Biochemist: The target is a YCII-related domain-containing protein, or possibly one domain of it. What is the site like?

Structural biologist: It is a methionine-rich helical surface with an adjoining loop. Every structure here, and every gain, loss or tie, is computed rather than measured.

Biochemist: The target sequence is: MSKFIVMYHARAPYMQMMQEMGATQEDMQAQMQAWMEWAGRCGDVLPEMGGPMVGNLKLTNAGSSASDRNVVGYSILEAENMAGAQAILEDHPHFKLDPSCEIEVHEVMNMPGQG

The starting antibody Fv is: VH: QVQLQESGPGLVAPSQSLSITCTVSGFSPYNYFVNWVRQPPGKGLEWLGMIMFGIFFFYNSALKSRLSISKDNSKSQVFLKMNSLHTDDTARYYCARIDIIKIDYWGQGTTVTVSS VL: DIVLTQSPASLSASVGETVTITCRASGNPSKFLAWYQQKQGKSPQLLVYYGSKLADGVPSRFSGSGSGTQYSLKINSLQPDDFGSYYCQHQSPTSTFGGGTKLEIK

Co-folded model of the target and the binder:
Amino acid sequence: MSKFIVMYHARAPYMQMMQEMGATQEDMQAQMQAWMEWAGRCGDVLPEMGGPMVGNLKLTNAGSSASDRNVVGYSILEAENMAGAQAILEDHPHFKLDPSCEIEVHEVMNMPGQG
Amino acid sequence: QVQLQESGPGLVAPSQSLSITCTVSGFSPYNYFVNWVRQPPGKGLEWLGMIMFGIFFFYNSALKSRLSISKDNSKSQVFLKMNSLHTDDTARYYCARIDIIKIDYWGQGTTVTVSS
Amino acid sequence: DIVLTQSPASLSASVGETVTITCRASGNPSKFLAWYQQKQGKSPQLLVYYGSKLADGVPSRFSGSGSGTQYSLKINSLQPDDFGSYYCQHQSPTSTFGGGTKLEIK
Repeated sequence: MSKFIVMYHARAPYMQMMQEMGATQEDMQAQMQAWMEWAGRCGDVLPEMGGPMVGNLKLTNAGSSASDRNVVGYSILEAENMAGAQAILEDHPHFKLDPSCEIEVHEVMNMPGQG
Repeated sequence: QVQLQESGPGLVAPSQSLSITCTVSGFSPYNYFVNWVRQPPGKGLEWLGMIMFGIFFFYNSALKSRLSISKDNSKSQVFLKMNSLHTDDTARYYCARIDIIKIDYWGQGTTVTVSS
Repeated sequence: DIVLTQSPASLSASVGETVTITCRASGNPSKFLAWYQQKQGKSPQLLVYYGSKLADGVPSRFSGSGSGTQYSLKINSLQPDDFGSYYCQHQSPTSTFGGGTKLEIK
């Protein structure tokens, strides 16, 4: 089993997108229920559901600036390989919120001697 | 280490408002859900509401018109406000952390008595 | 909203006995069902989540089971420290608790 970093991309943070769409509390509840149902289907292979993120900072040797990577949330998954991680993310509720929503997945390499 | 601690007014008059503070440490409200639960004396647990991911708010439908939850991230605090209090709102009030599918850490609770 | 009905409301048993507490849901909670123990004057503590998974540090004499709308908490070899109140809970974006079961030692 390997760990996978799941990064959720979108044009704006979740709260901002929901507000711009005029989402009611019922709409927000339905969206969160979809996330919880996905998380429940994952069970133990989702050690960290993660959460929404804001304040994208880029740091370089020359200083800091706003990041343009549009990462608005994350999760941590466990799977045998990338194809397994991809299958877990099929029909993920993030895709249904806005056309800009995308998911980026990275495999964490196991270092020698780590348990 | 994960800690949650409630701080409230103790005694409040009927028709007034209740405000309780949950101070959290050892986790970020953005990464975990914070629930509010109350327990009247000698009775069972009643869920009041939740803040999810630090930005989504959900309430017990029977109490929704009287409840609001807010936060102050700079102080690691979550607040519960309840308006138009009745004596039936006398209870021990808990804040608790929820992981995806479980409430894994509870505060010790704070007792609020609604009485003239 | 799912309503949870616990039975029995109270139960007396002796040390060493095995007891079972049930929780019936008005709709399918899809295994998003947890069990909590509350000792007198203390905060609740998680025992079981996702229907059957034991929380860290909980003795293996506790077990949860169930499917569909019916779930159970079983306590094998009852110990003196096990008496108190037990609650089932369903978690969605909202949450619901059962009415509780008070376990008293004979």

Numbering is sequential along each chain. H: and L: mark the binder's heavy and light chains, and target residues have no prefix. Does H:Phe58His/L:Lys53Phe/L:Gln91Val gain or lose affinity against this starting reference?

Structural biologist: It loses predicted affinity. In the reference, H:Phe58 rests against Met28 and Gln29, L:Gln91 meets Met36, and L:Lys53 has no stable partner. The candidate cannot be placed reliably, so lost packing is only a possible cause.

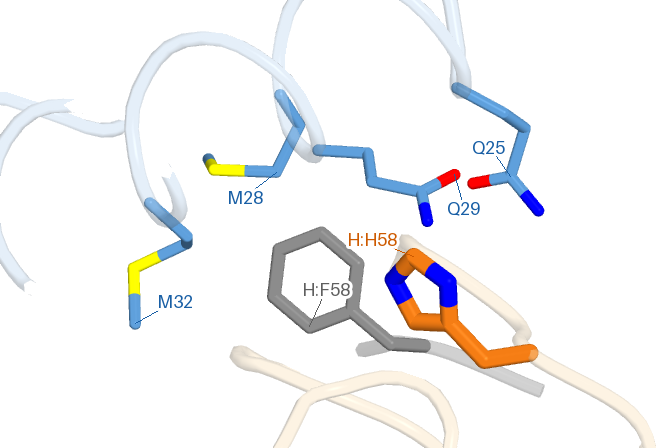
H:Phe58His is shown near Met28 and Gln29, with the old side chain gray, the new one orange and target residues blue. Here and below, any dashes link polar atoms that lie close in one sampled model; the text counts only contacts that most of the models share.

Biochemist: Your verdict on H:Tyr30Thr/H:Phe56Trp/H:Ile100Val: tighter, looser or the same?

Structural biologist: About the same, as modelled, so the reference stays. H:Trp56 keeps Met28 and trades Met32 for Met15. The shorter H:Val100 lets go of Ala39 and Met49, and H:Thr30 drops a marginal loop contact.

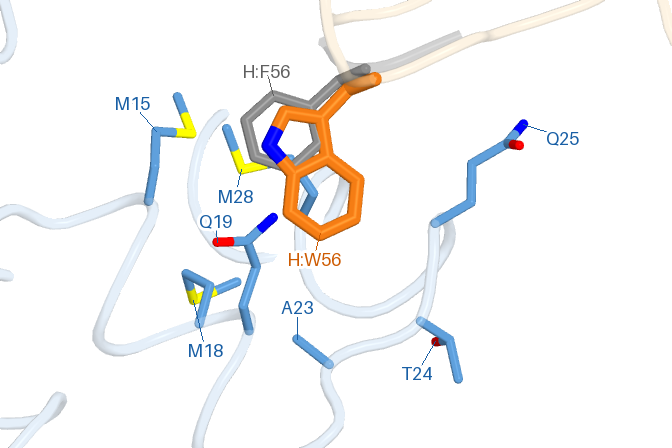
H:Phe56Trp is shown near Met15 and Met28, with the old binder laid onto the new pose.

Biochemist: Is H:Phe58Asn/L:Phe32Leu/L:Pro93Gln worse at binding than the reference?

Structural biologist: Yes, it is predicted to be worse, and its placement is uncertain. L:Phe32 originally meets Glu37, while H:Phe58 and L:Pro93 together cover Met28, Gln29, Met32 and Gln33. Polar amides may suit that partly greasy stretch less well than rings.

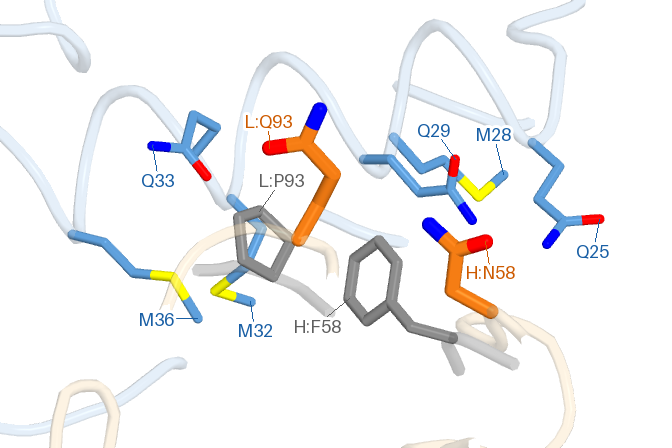
L:Pro93Gln and H:Phe58Asn appear with Met28, Gln29, Met32 and Gln33.

Biochemist: What does H:Phe53Trp/H:Gly54Asp/L:Ser92Ala do to affinity?

Structural biologist: It raises predicted affinity greatly, and this becomes the reference. In CDR-H2, H:Trp53 lies against Met32, Gly51 and Pro52, though without phenylalanine's Met49 contact. H:Asp54 grazes Met15, the L:Ala92 backbone hydrogen-bonds to Gln29, and H:Tyr30 settles against Pro52. A broad indole plausibly suits the flat glycine-proline surface, but no replacement is tested alone.

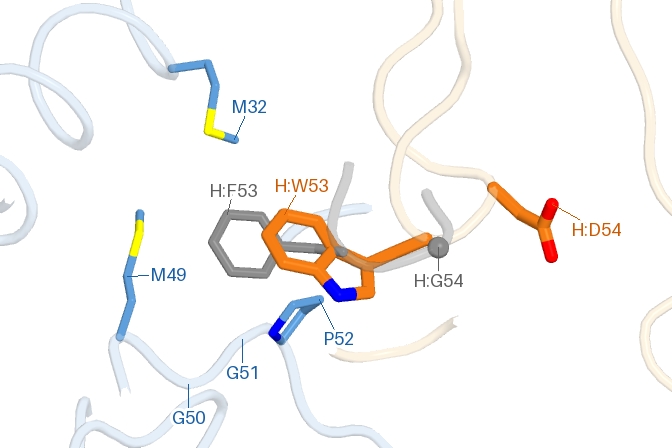
H:Phe53Trp and H:Gly54Asp appear with Met32, Gly51 and Pro52.

Biochemist: Does H:Asn31Arg/H:Ile100Lys gain or lose affinity?

Structural biologist: It gains in the prediction and is carried forward. In CDR-H3, H:Ile100 contacts Met36 and Met49, whereas H:Lys100 reaches Ala39 and Leu46 and hydrogen-bonds to the Leu46 backbone. Lysine offers a greasy stem with a donor at its tip, which may suit this loop. H:Arg31 only brushes Pro47. The whole pose also shifts, bringing H:Phe33 and H:Trp53 onto Met49 while some other contacts lapse.

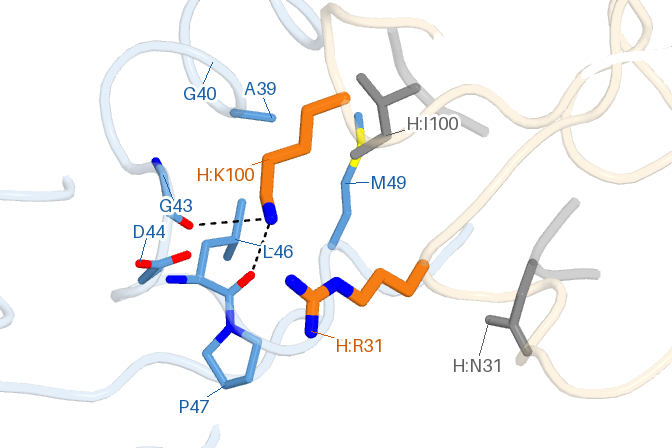
H:Ile100Lys and H:Asn31Arg appear with Ala39, Leu46 and Pro47.

Biochemist: Is H:Lys100Ser/L:Phe32Tyr tighter, looser or the same?

Structural biologist: Much looser, by computation, with no dependable pose. Serine is probably too short to reach the Leu46 backbone, although the hydroxyl added to L:Phe32, beside Glu37 and Gly40, could also matter.

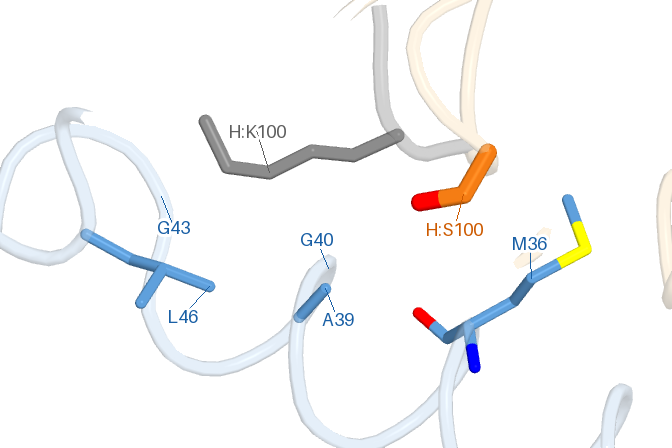
H:Lys100Ser is laid onto the reference pose near Ala39 and Leu46.

Biochemist: Does H:Tyr30Thr/H:Phe56Met/L:Pro93Ala bind worse than the reference?

Structural biologist: Yes, predicted binding is weaker. L:Pro93 nestles among Gln29, Met32, Gln33 and Met36, which alanine merely skims, and neighbouring L:Thr94 loses its hydrogen bond to Gln29. Proline may both fill space and shape CDR-L3. H:Met56 keeps the old contacts except Met18, and H:Thr30 stays peripheral.

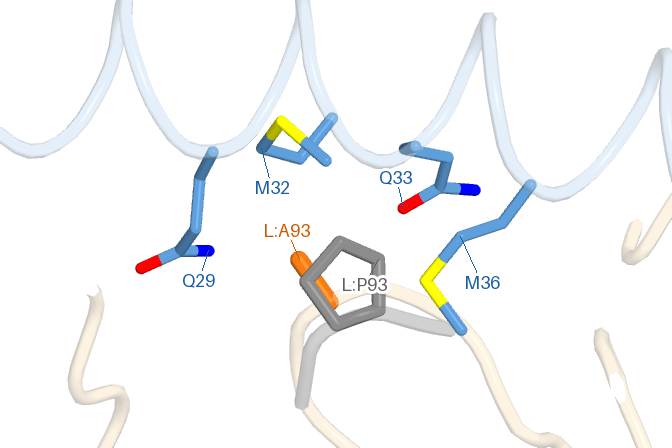
L:Pro93Ala appears with Gln29, Met32, Gln33 and Met36.

Biochemist: How does H:Met50Trp/H:Trp53His/L:Ala92Leu affect affinity?

Structural biologist: It sharply reduces computed affinity. In the reference, H:Trp53 spans Met32, Met49, Gly51 and Pro52 and hydrogen-bonds to the Gly50 backbone. The smaller histidine retains only Pro52. H:Trp50 still meets Met36, and L:Leu92 moves from Gln33 to Met36, apparently without compensating.

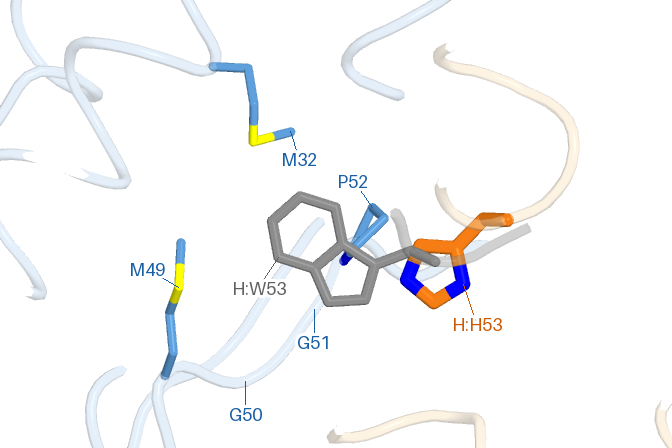
H:Trp53His appears with Met32 and the stretch from Met49 to Pro52.

Biochemist: Is H:Tyr30Met/H:Trp53Leu/L:Tyr50Asp a gain or a loss?

Structural biologist: A large predicted loss, with no trustworthy placement. The tyrosines make only glancing contacts in the reference, so I suspect leucine, which lacks the indole's flat face and hydrogen-bond donor. The new charge on L:Asp50 could contribute too.

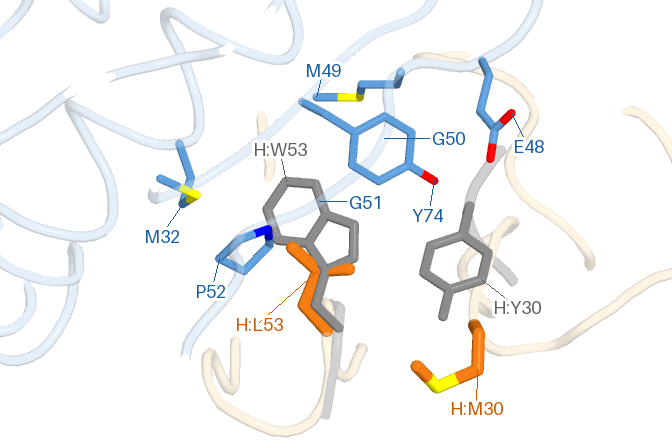
H:Trp53Leu and H:Tyr30Met are laid onto the reference pose near Gly50, Pro52 and Tyr74.

Biochemist: Your verdict on H:Tyr30Thr/H:Phe56Gln/L:Phe32Leu?

Structural biologist: Tighter, as modelled, making it the new reference. In CDR-L1, L:Leu32 keeps Glu37 and exchanges Gly40 for Met36, while L:Ser30 gains a hydrogen bond to Glu37. H:Lys100 also picks up Met49, as H:Phe33 and H:Trp53 release it. These gains may outweigh the retreat at H:Gln56, which keeps Met28 but leaves Met15, Met18 and Met32. H:Thr30 has no lasting contact.

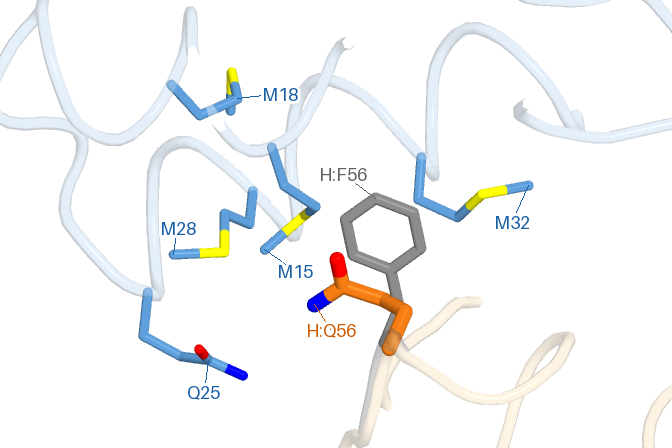
H:Phe56Gln appears with Met15, Met18, Met28 and Met32.

Biochemist: Is H:Trp53Val/H:Lys100Phe/L:Ala92Tyr a worse binder?

Structural biologist: Yes, far worse in the prediction, and its pose is unresolved. Valine and phenylalanine side chains cannot donate the hydrogen bonds to Gly50 and Leu46, a likely cost. Tyrosine also adds bulk where L:Ala92 lightly meets Gln33 and Met36.

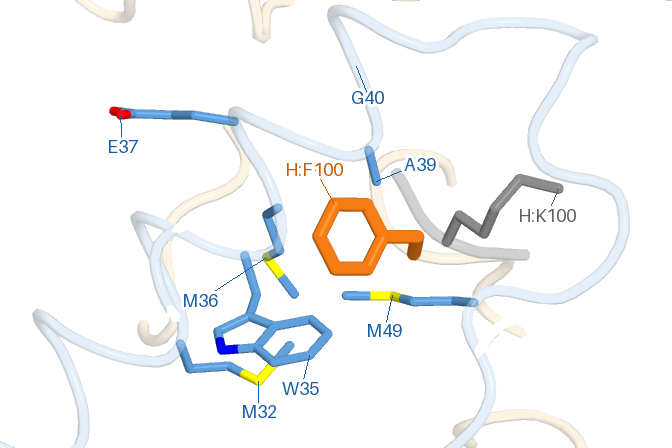
H:Lys100Phe is laid onto the reference pose near Met36, Ala39 and Met49.

Biochemist: What does H:Arg31Ser/L:Thr94Leu do to affinity?

Structural biologist: It leaves predicted affinity about level, and the reference stands. H:Ser31 gives up the salt bridge that arginine now makes with Glu48, while L:Leu94 touches Gln29 as threonine does. The bridge may be worth little, as is common on protein surfaces.

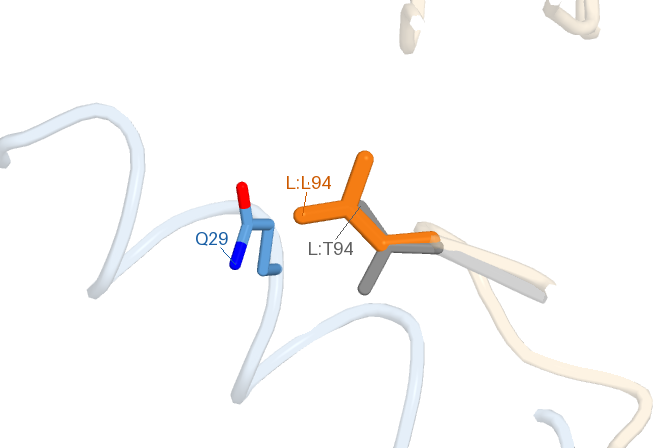
L:Thr94Leu appears beside Gln29.

Biochemist: Does H:Met50Leu/H:Ile101Leu gain or lose affinity?

Structural biologist: It loses heavily, by computation. H:Leu101 preserves the Met36 contact, and H:Leu50 sheds only a faint one. Elsewhere, however, H:Trp53 and H:Lys100 lose their hydrogen bonds to the target backbone. These conservative replacements may nudge the binder out of register, at a cost that a new salt bridge from L:Lys53 to Asp44 does not repay.

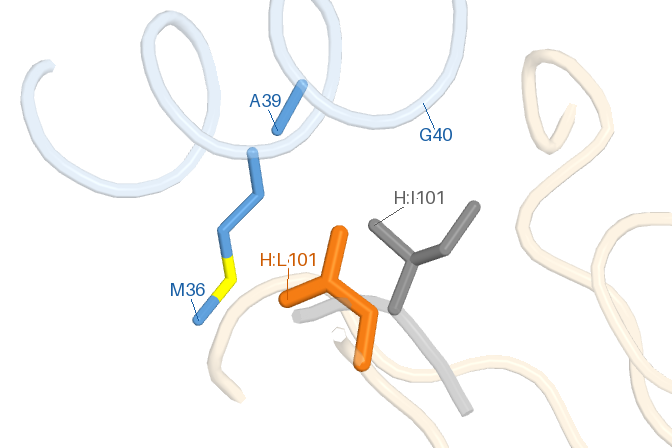
H:Ile101Leu appears with Met36, Ala39 and Gly40.

Biochemist: Tighter, looser or the same for H:Ile101Val/L:Tyr50Trp?

Structural biologist: Much the same in the prediction, so it is not kept. H:Val101 adds Gly40 to Met36, L:Trp50 spreads from Gly40 onto Glu37 and Arg41, and H:Lys100 gains a hydrogen bond to the Gly43 backbone. The contacts do not explain the tie.

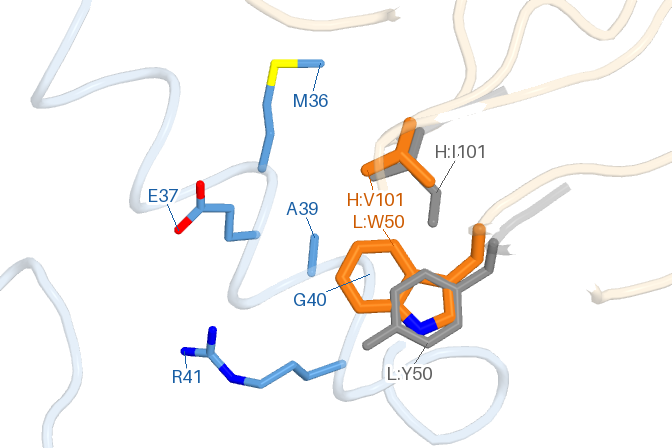
L:Tyr50Trp and H:Ile101Val appear with Met36, Glu37, Gly40 and Arg41.

Biochemist: Is H:Ile55Ala/L:Leu32Phe worse than the reference?

Structural biologist: Yes, modelled binding is far weaker. The restored L:Phe32 swaps Met36 for Gly40, L:Ser30 loses Glu37, and H:Lys100 loses Met49. H:Ala55 also forfeits light contacts with Met15 and Pro52, so either replacement could be responsible.

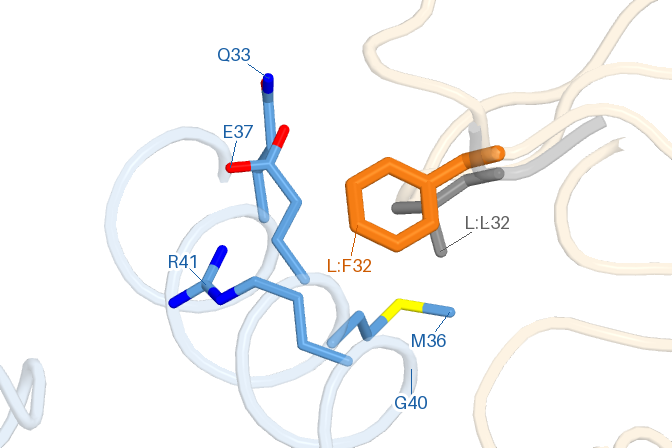
L:Leu32Phe appears with Met36, Glu37 and Gly40.

Biochemist: How does L:Leu32Phe/L:Lys53Ile/L:Gln91Phe affect affinity?

Structural biologist: It reduces predicted affinity. L:Phe32 retains Met36 and Glu37, L:Phe91 sits more fully against Met36, and L:Ile53 drops slight contacts with Gly43 and Asp44. Again L:Ser30 loses its hydrogen bond to Glu37, suggesting that the nearby ring of L:Phe32 hinders it.

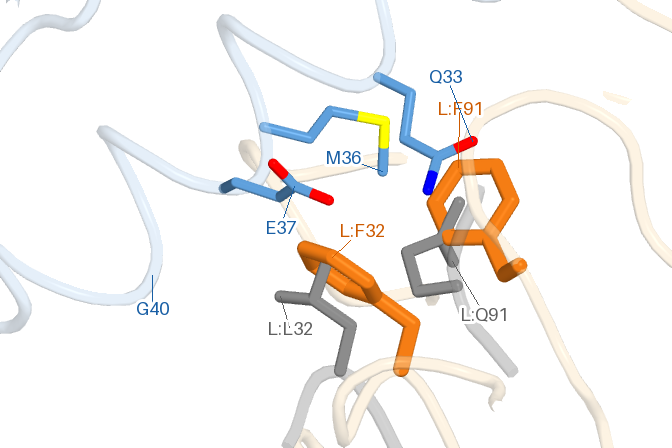
L:Leu32Phe and L:Gln91Phe appear with Gln33, Met36 and Glu37.

Biochemist: Which design is best overall?

Structural biologist: The one carrying H:Tyr30Thr/H:Asn31Arg/H:Phe53Trp/H:Gly54Asp/H:Phe56Gln/H:Ile100Lys/L:Phe32Leu/L:Ser92Ala. It is predicted to bind far better than the start, with a confidently modelled interface.

Its sequence is: VH: QVQLQESGPGLVAPSQSLSITCTVSGFSPTRYFVNWVRQPPGKGLEWLGMIMWDIQFFYNSALKSRLSISKDNSKSQVFLKMNSLHTDDTARYYCARIDKIKIDYWGQGTTVTVSS VL: DIVLTQSPASLSASVGETVTITCRASGNPSKLLAWYQQKQGKSPQLLVYYGSKLADGVPSRFSGSGSGTQYSLKINSLQPDDFGSYYCQHQAPTSTFGGGTKLEIK

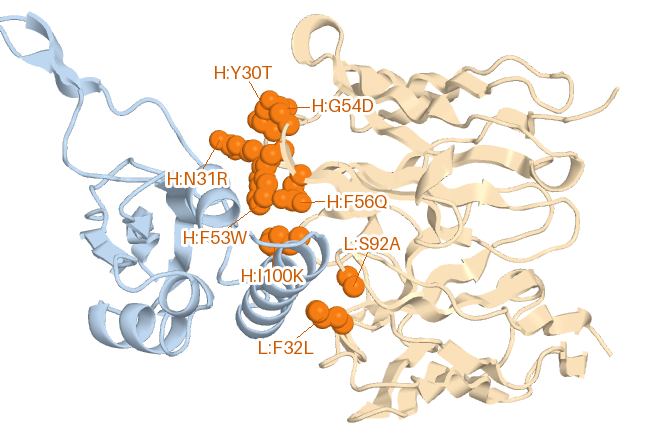
The final complex shows the target in pale blue and the binder in pale orange, with side chains that differ from the start as orange spheres.

Biochemist: So what does this target want from a binder?

Structural biologist: Since the replacements come in groups, individual preferences are inferences. At the target's loop, the predictions favor side chains that both pack and hydrogen-bond to backbone: the broad H:Trp53, covering Gly51 and Pro52 while bonding to Gly50, and the long H:Lys100, reaching Leu46.

Along the helix, they favor nonpolar cover from H:Met52, H:Phe58, H:Ile101 and L:Pro93 over Met28, Met32 and Met36. They also favor the aliphatic L:Leu32, with the small polar L:Ser30 bonding to Glu37. Positions H:30, H:31 and H:56 appear more tolerant.

They argue against shrinking H:Trp53, shortening H:Lys100 or making it aromatic, replacing L:Pro93, making H:Phe58 polar, or restoring L:Phe32. Even conservative replacements look risky when they disturb the hydrogen bonds to the loop, and extra contacts alone do not ensure a predicted gain.